# A nanobody against a tetratricopeptide repeat protein

The target is a tetratricopeptide repeat protein from Candidatus Melainabacteria bacterium: MTGSVEPTIEERLQRALATLMEMVGDDHPHTALAQMRLGDYYYERAHYSKCHPYYVSVLEKHQKLYGMDTIETAMATHKLALLYHVLEKYDLAEPLYNEALRVLRKERGDYHADVLGVLKDFATMLQMTNRDAEAQELLNFAQDHLSGRWKTIPYEA

The starting nanobody, numbered sequentially along its chain, is: QVQLQESGGGLVQPGGSLRLSCAASGSISRILQQGWYRQTPGNQRELVATITAKGKINYADSLKGRFTISRENAENTVYLQMNSLKPEDTAIYYCKYIVRLPGGSTDLYWGQGTQVTVSS

The two are predicted to dock like this:
């Protein structure tokens, strides 16, 4: 048995990013994807300070590569919104949720899974900040496509 | 699938105390917020107290000083200590969790409620 083990998931993702930086440079779709995978790795493990620079970089690259009003940019916007949301930085998260919804509703339609995902994340943030009526208003147009827990804000047990 | 179980309700005399607990089971990646709400017949469910992942606590203004929210993260359990109980505190008390699920999305869950009755 060797004295070393197989590289960790983190080490593999870091190597992939480094290789792509060497081969195709910073402003390439594959480099952005490698950064997103590292960001997602850190997000899943609640390493939010390490996650943040990758999600910021991915959003900036998607804006440059794909434009402001595209699905690719909106999905990156949603990831950053959710990061600020779980960091309890609600003032930073809210405009990003609104922007992601604007684009995804236009590009995907009101009931697409991507739109419903943003709606649910945004609604939970509104409820965390004691804005339950706004959360309900946000969800009203899509109520038939959400689970029962989300179709109405509980009034009586 | 996340399930919440409240306990600790019951009948108590005015001036008495109760401690409610609410334990979560199922697949949770992180708890983002835990809270207690209460409801009397014919009225909307109202906030009692919340606590966030970072430990930020919020109380309904009228209950500040009498009720204390706390938690045990190792057991995915939130508590509500209710002191100096009054007949107007009679209600069904519900816990609510807002969570991050595996895969990164967020969701919310309600308990089924526990009755607190403060008899005069």

All structures and binding effects described here are computed predictions, not measurements.

Design 1 makes three swaps in the binder's CDR3, I98->P, S105->N and Y109->Q, and predicted affinity is much lower. Binder I98 normally rests against target T124, Q127 and M128, and Y109 against target R149, while S105 only grazes target D121. The variant has no reliable pose. Lost nonpolar surface and a proline-constrained loop are both plausible causes.

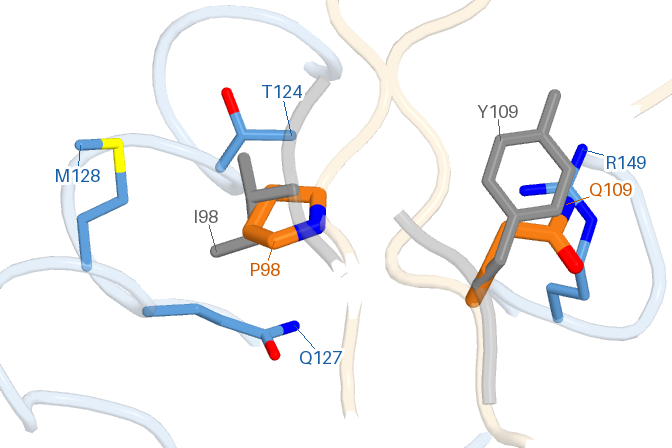
I98->P and Y109->Q overlaid on the earlier pose near target T124, Q127, M128 and R149, with old side chains gray, new ones orange and target residues blue. Here and below, any dashes link polar atoms that lie close in one sampled model; the description keeps to bonds found in a majority of the models.

Design 2 tries I98->Y, D107->L and L108->Q in the same loop. The modelled interface deteriorates sharply, leaving no dependable pose. Leucine cannot reproduce binder D107's salt bridge to target R149 or its hydrogen bond to target W150. Glutamine puts a polar group where L108 meets W150, and tyrosine may crowd position 98. We cannot separate these effects.

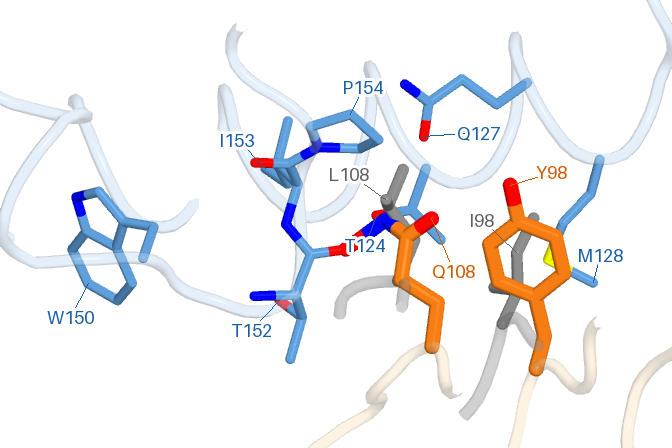
I98->Y and L108->Q near target T124, Q127, M128 and W150.

Design 3 pairs S29->V with R30->E in CDR1, which is expected to enhance affinity. Binder R30 only brushes target A46 and Y48, whereas E30 lies against Y48 and hydrogen-bonds to it, plausibly accepting from the tyrosine hydroxyl. Position 29 stays marginal, and binder G103 gains a backbone hydrogen bond to target E44. The contacts point toward the glutamate, though it is not tested alone. This becomes the working design.

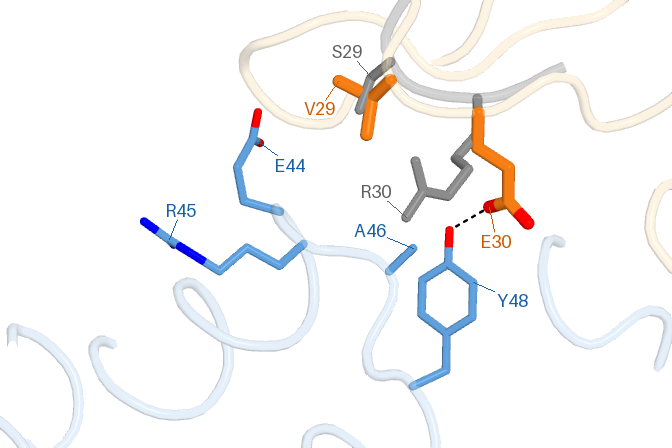
R30->E and S29->V beside target E44, A46 and Y48.

Design 4 combines K54->F in CDR2 with R100->K and S105->P in CDR3. These swaps are expected to hurt badly, and the model cannot place the binder with confidence. In the working design, K54 hydrogen-bonds to the backbone of target L87, and R100 engages target Y43, E44, Y48 and V86. Either swap could disturb those contacts, or proline could distort the loop.

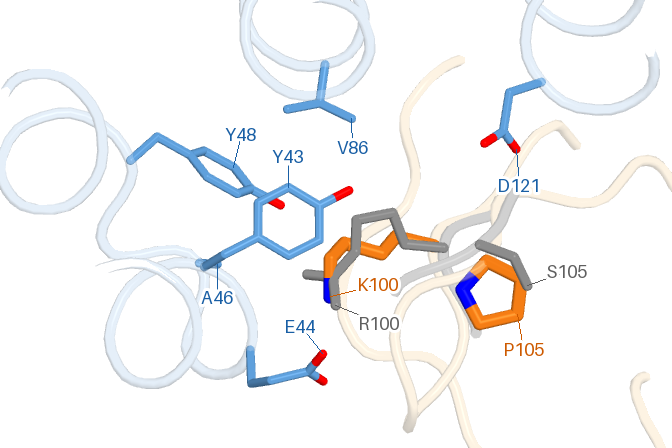
R100->K and S105->P near target Y43, E44, Y48 and D121.

Design 5 makes the single swap K54->L, and the modelled interface improves. The binder gives up lysine's hydrogen bond to target L87 but keeps its backbone hydrogen bond and side-chain contact with target E88. Perhaps leucine covers the nonpolar stem of E88 without the cost of partly burying a charge. We carry L54 into the working design.

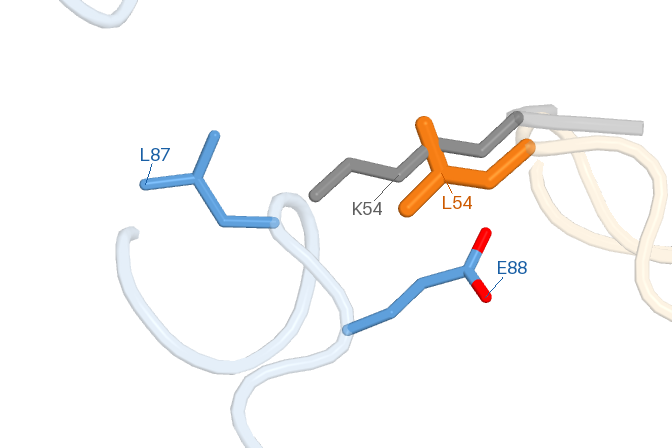
K54->L next to target L87 and E88.

Design 6 changes only R100->M. Predicted affinity is far lower, with no trustworthy pose. Binder R100 hydrogen-bonds to target Y48 and to the backbone of target Y43 and E44. Methionine is long and flexible too, but has neither charge nor a side-chain donor, so filling the space appears insufficient.

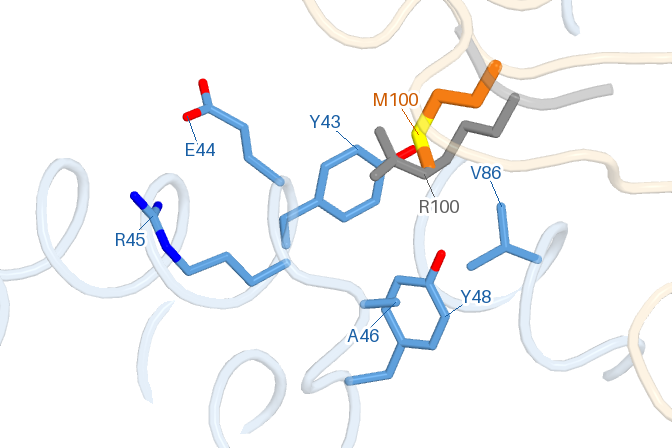
R100->M among target Y43, E44 and Y48.

Design 7 brings together A53->K and K56->S in CDR2 with R100->Y, and is expected to reduce affinity greatly. Binder Y100 still touches target Y43 but loses arginine's hydrogen bonds, and neighbouring G103 and G104 lose their backbone bonds to target E44 and Y43. Binder K53 keeps the backbone bond to target E88, while S56 drops only a faint contact. The damage seems centred on position 100, although the other swaps may contribute.

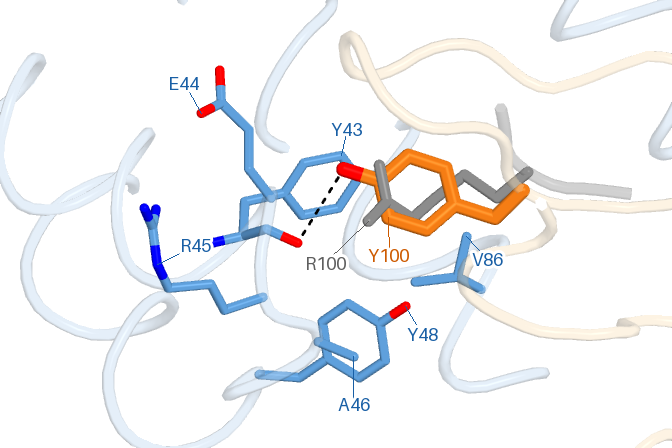
R100->Y among target Y43, E44 and Y48.

Design 8 carries T52->K, L54->H and D107->L. Here the modelled interface deteriorates severely, and no convincing pose emerges. Binder T52 and L54 both hold target E88, while D107 hydrogen-bonds to target W150. A lysine near a glutamate sounds attractive, but it may be too long to replace threonine's close hydrogen bond. With two regions changed, the cause remains open.

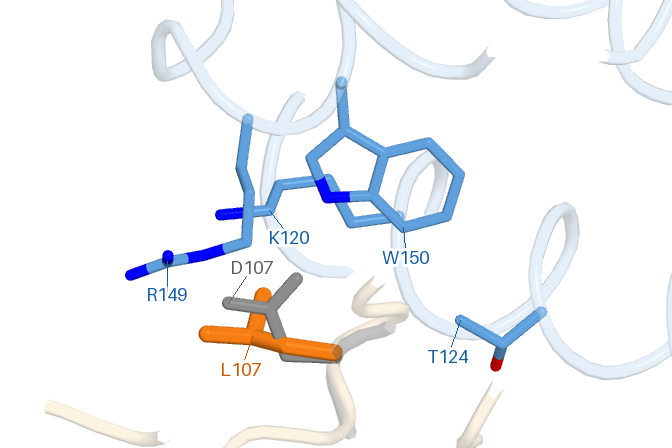
D107->L overlaid on the earlier pose near target K120, R149 and W150.

Design 9 introduces serines through V29->S and Q34->S in CDR1 and K96->S in CDR3. Predicted affinity is higher. None of the serines makes a substantial target contact, so the changes show up elsewhere. Binder Y37 now hydrogen-bonds to target Q127, W110 bonds to the backbone of target R149, and D107 settles against target K120. Binder Q33 and R100 lose their bonds to the backbone of target M128 and Y43, respectively. Smaller side chains may let the surfaces fit differently, but no single swap can take credit. The working design adopts all three.

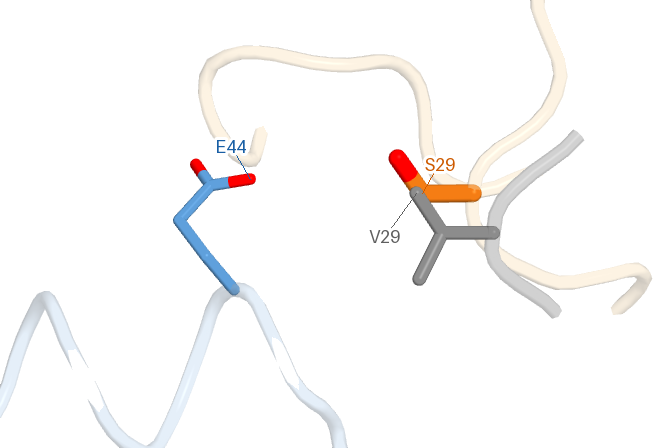
V29->S near target E44.

Design 10 tests T106->D with L108->S in CDR3, a pair expected to hurt substantially. The binder's position becomes uncertain. Its T106 normally hydrogen-bonds to target D121 and T124, so aspartate would put like charges side by side. Serine would also remove most of the surface that binder L108 presents to target Q127 and W150.

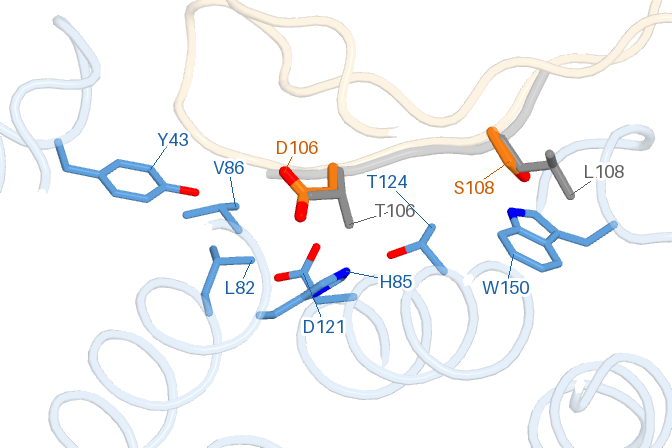
T106->D and L108->S overlaid on the earlier pose near target D121, T124 and W150.

Design 11 swaps R100->S, D107->N and Y109->L. Predicted affinity falls steeply, and the model settles on no firm arrangement. Serine is probably too short to reach binder R100's partners. Asparagine keeps D107's shape but lacks the charge for its salt bridges to target K120 and R149, and leucine removes the aromatic ring beside R149. Any of these could matter.

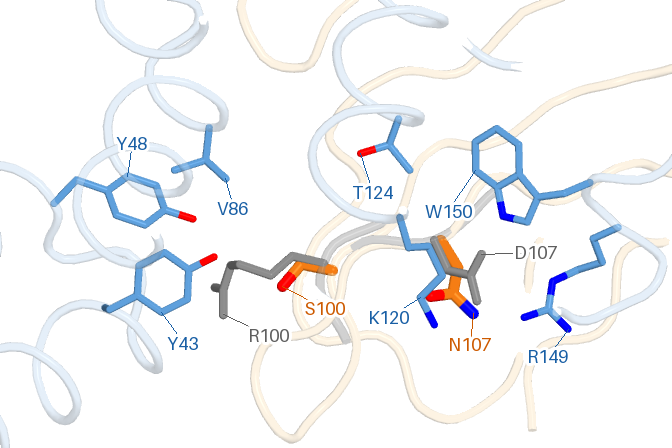
R100->S and D107->N overlaid on the earlier pose near target Y43, Y48, K120 and R149.

Design 12 restores two starting residues, E30->R and L54->K, and is expected to reduce affinity markedly. Binder R30 lies against target A46, abandoning Y48. Binder K54 and R100 regain hydrogen bonds to the backbone of target L87 and Y43, but R100's salt bridge and G103's backbone bond to target E44 disappear. This agrees with designs 3 and 5.

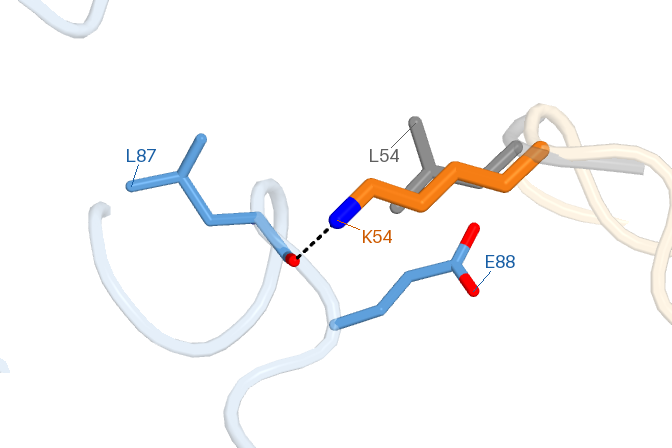
L54->K next to target L87 and E88.

Design 13 pairs L54->Y with L108->I, and predicted affinity is lower. Binder Y54 keeps its hold on target E88 and adds contact with L87. Binder I108 still meets target Q127, but loses W150 and the backbone hydrogen bond to R149. Isoleucine branches closer to the backbone than leucine, which may spoil the fit, although the tyrosine could share responsibility.

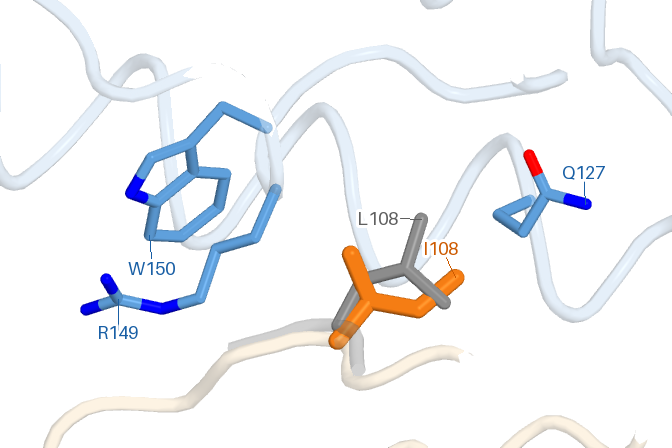
L108->I near target Q127, R149 and W150.

Design 14 makes R100->K alone, leaving predicted affinity essentially unchanged. Binder K100 loses the contacts with target E44, including the salt bridge, but stays against Y43, bonds to its backbone and keeps the hydrogen bond to Y48. A long, positively charged donor seems sufficient, which shifts suspicion in design 4 toward its other swaps. The working design retains arginine.

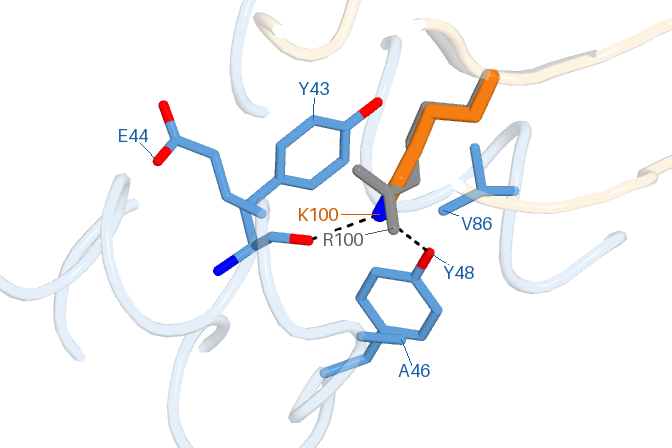
R100->K among target Y43, E44 and Y48.

Design 15 applies S29->D and L32->F in CDR1. The modelled interface deteriorates drastically, with no credible pose. Binder L32 sits against target V86 and M128, where phenylalanine may be too bulky. Aspartate at position 29 could also be repelled by nearby target E44.

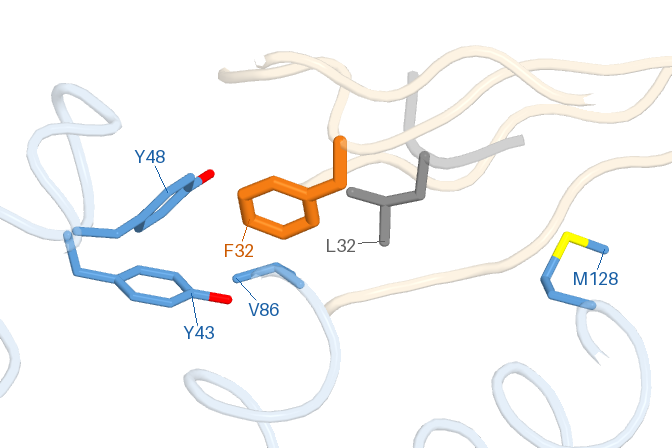
L32->F near target V86 and M128.

The best overall is design 9, with far higher predicted affinity than the start and a confidently modelled interface. Its net swaps are R30->E, Q34->S, K54->L and K96->S, giving: QVQLQESGGGLVQPGGSLRLSCAASGSISEILQSGWYRQTPGNQRELVATITALGKINYADSLKGRFTISRENAENTVYLQMNSLKPEDTAIYYCSYIVRLPGGSTDLYWGQGTQVTVSS

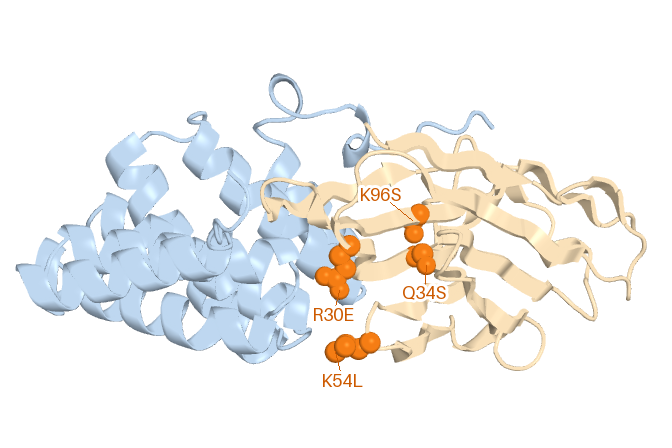
The final complex, with the target pale blue, the binder pale orange and side chains that differ from the start as orange spheres.

So what does this target want? The predictions favor a long, positively charged donor at binder position 100, facing target Y43, E44 and Y48, with glutamate at position 30 also engaging Y48. At target E88, they favor leucine over lysine at binder position 54, alongside the hydrogen-bonding T52.

They also favor keeping aliphatic side chains at binder L32, I98 and L108, against target V86, M128, Q127 and W150. Binder T106 offers a neutral hydroxyl to target D121 and T124, D107 offers a negative charge to K120 and R149, and Y109 lays a ring against R149. Serines at binder positions 34 and 96 appear to suit this fit. These preferences come from combined swaps and are less certain.

Above all, the predictions argue against an uncharged residue at binder position 100. More tentatively, they discourage proline in CDR3, bulky rings at positions 32 and 98, and acidic side chains facing the target's own acids.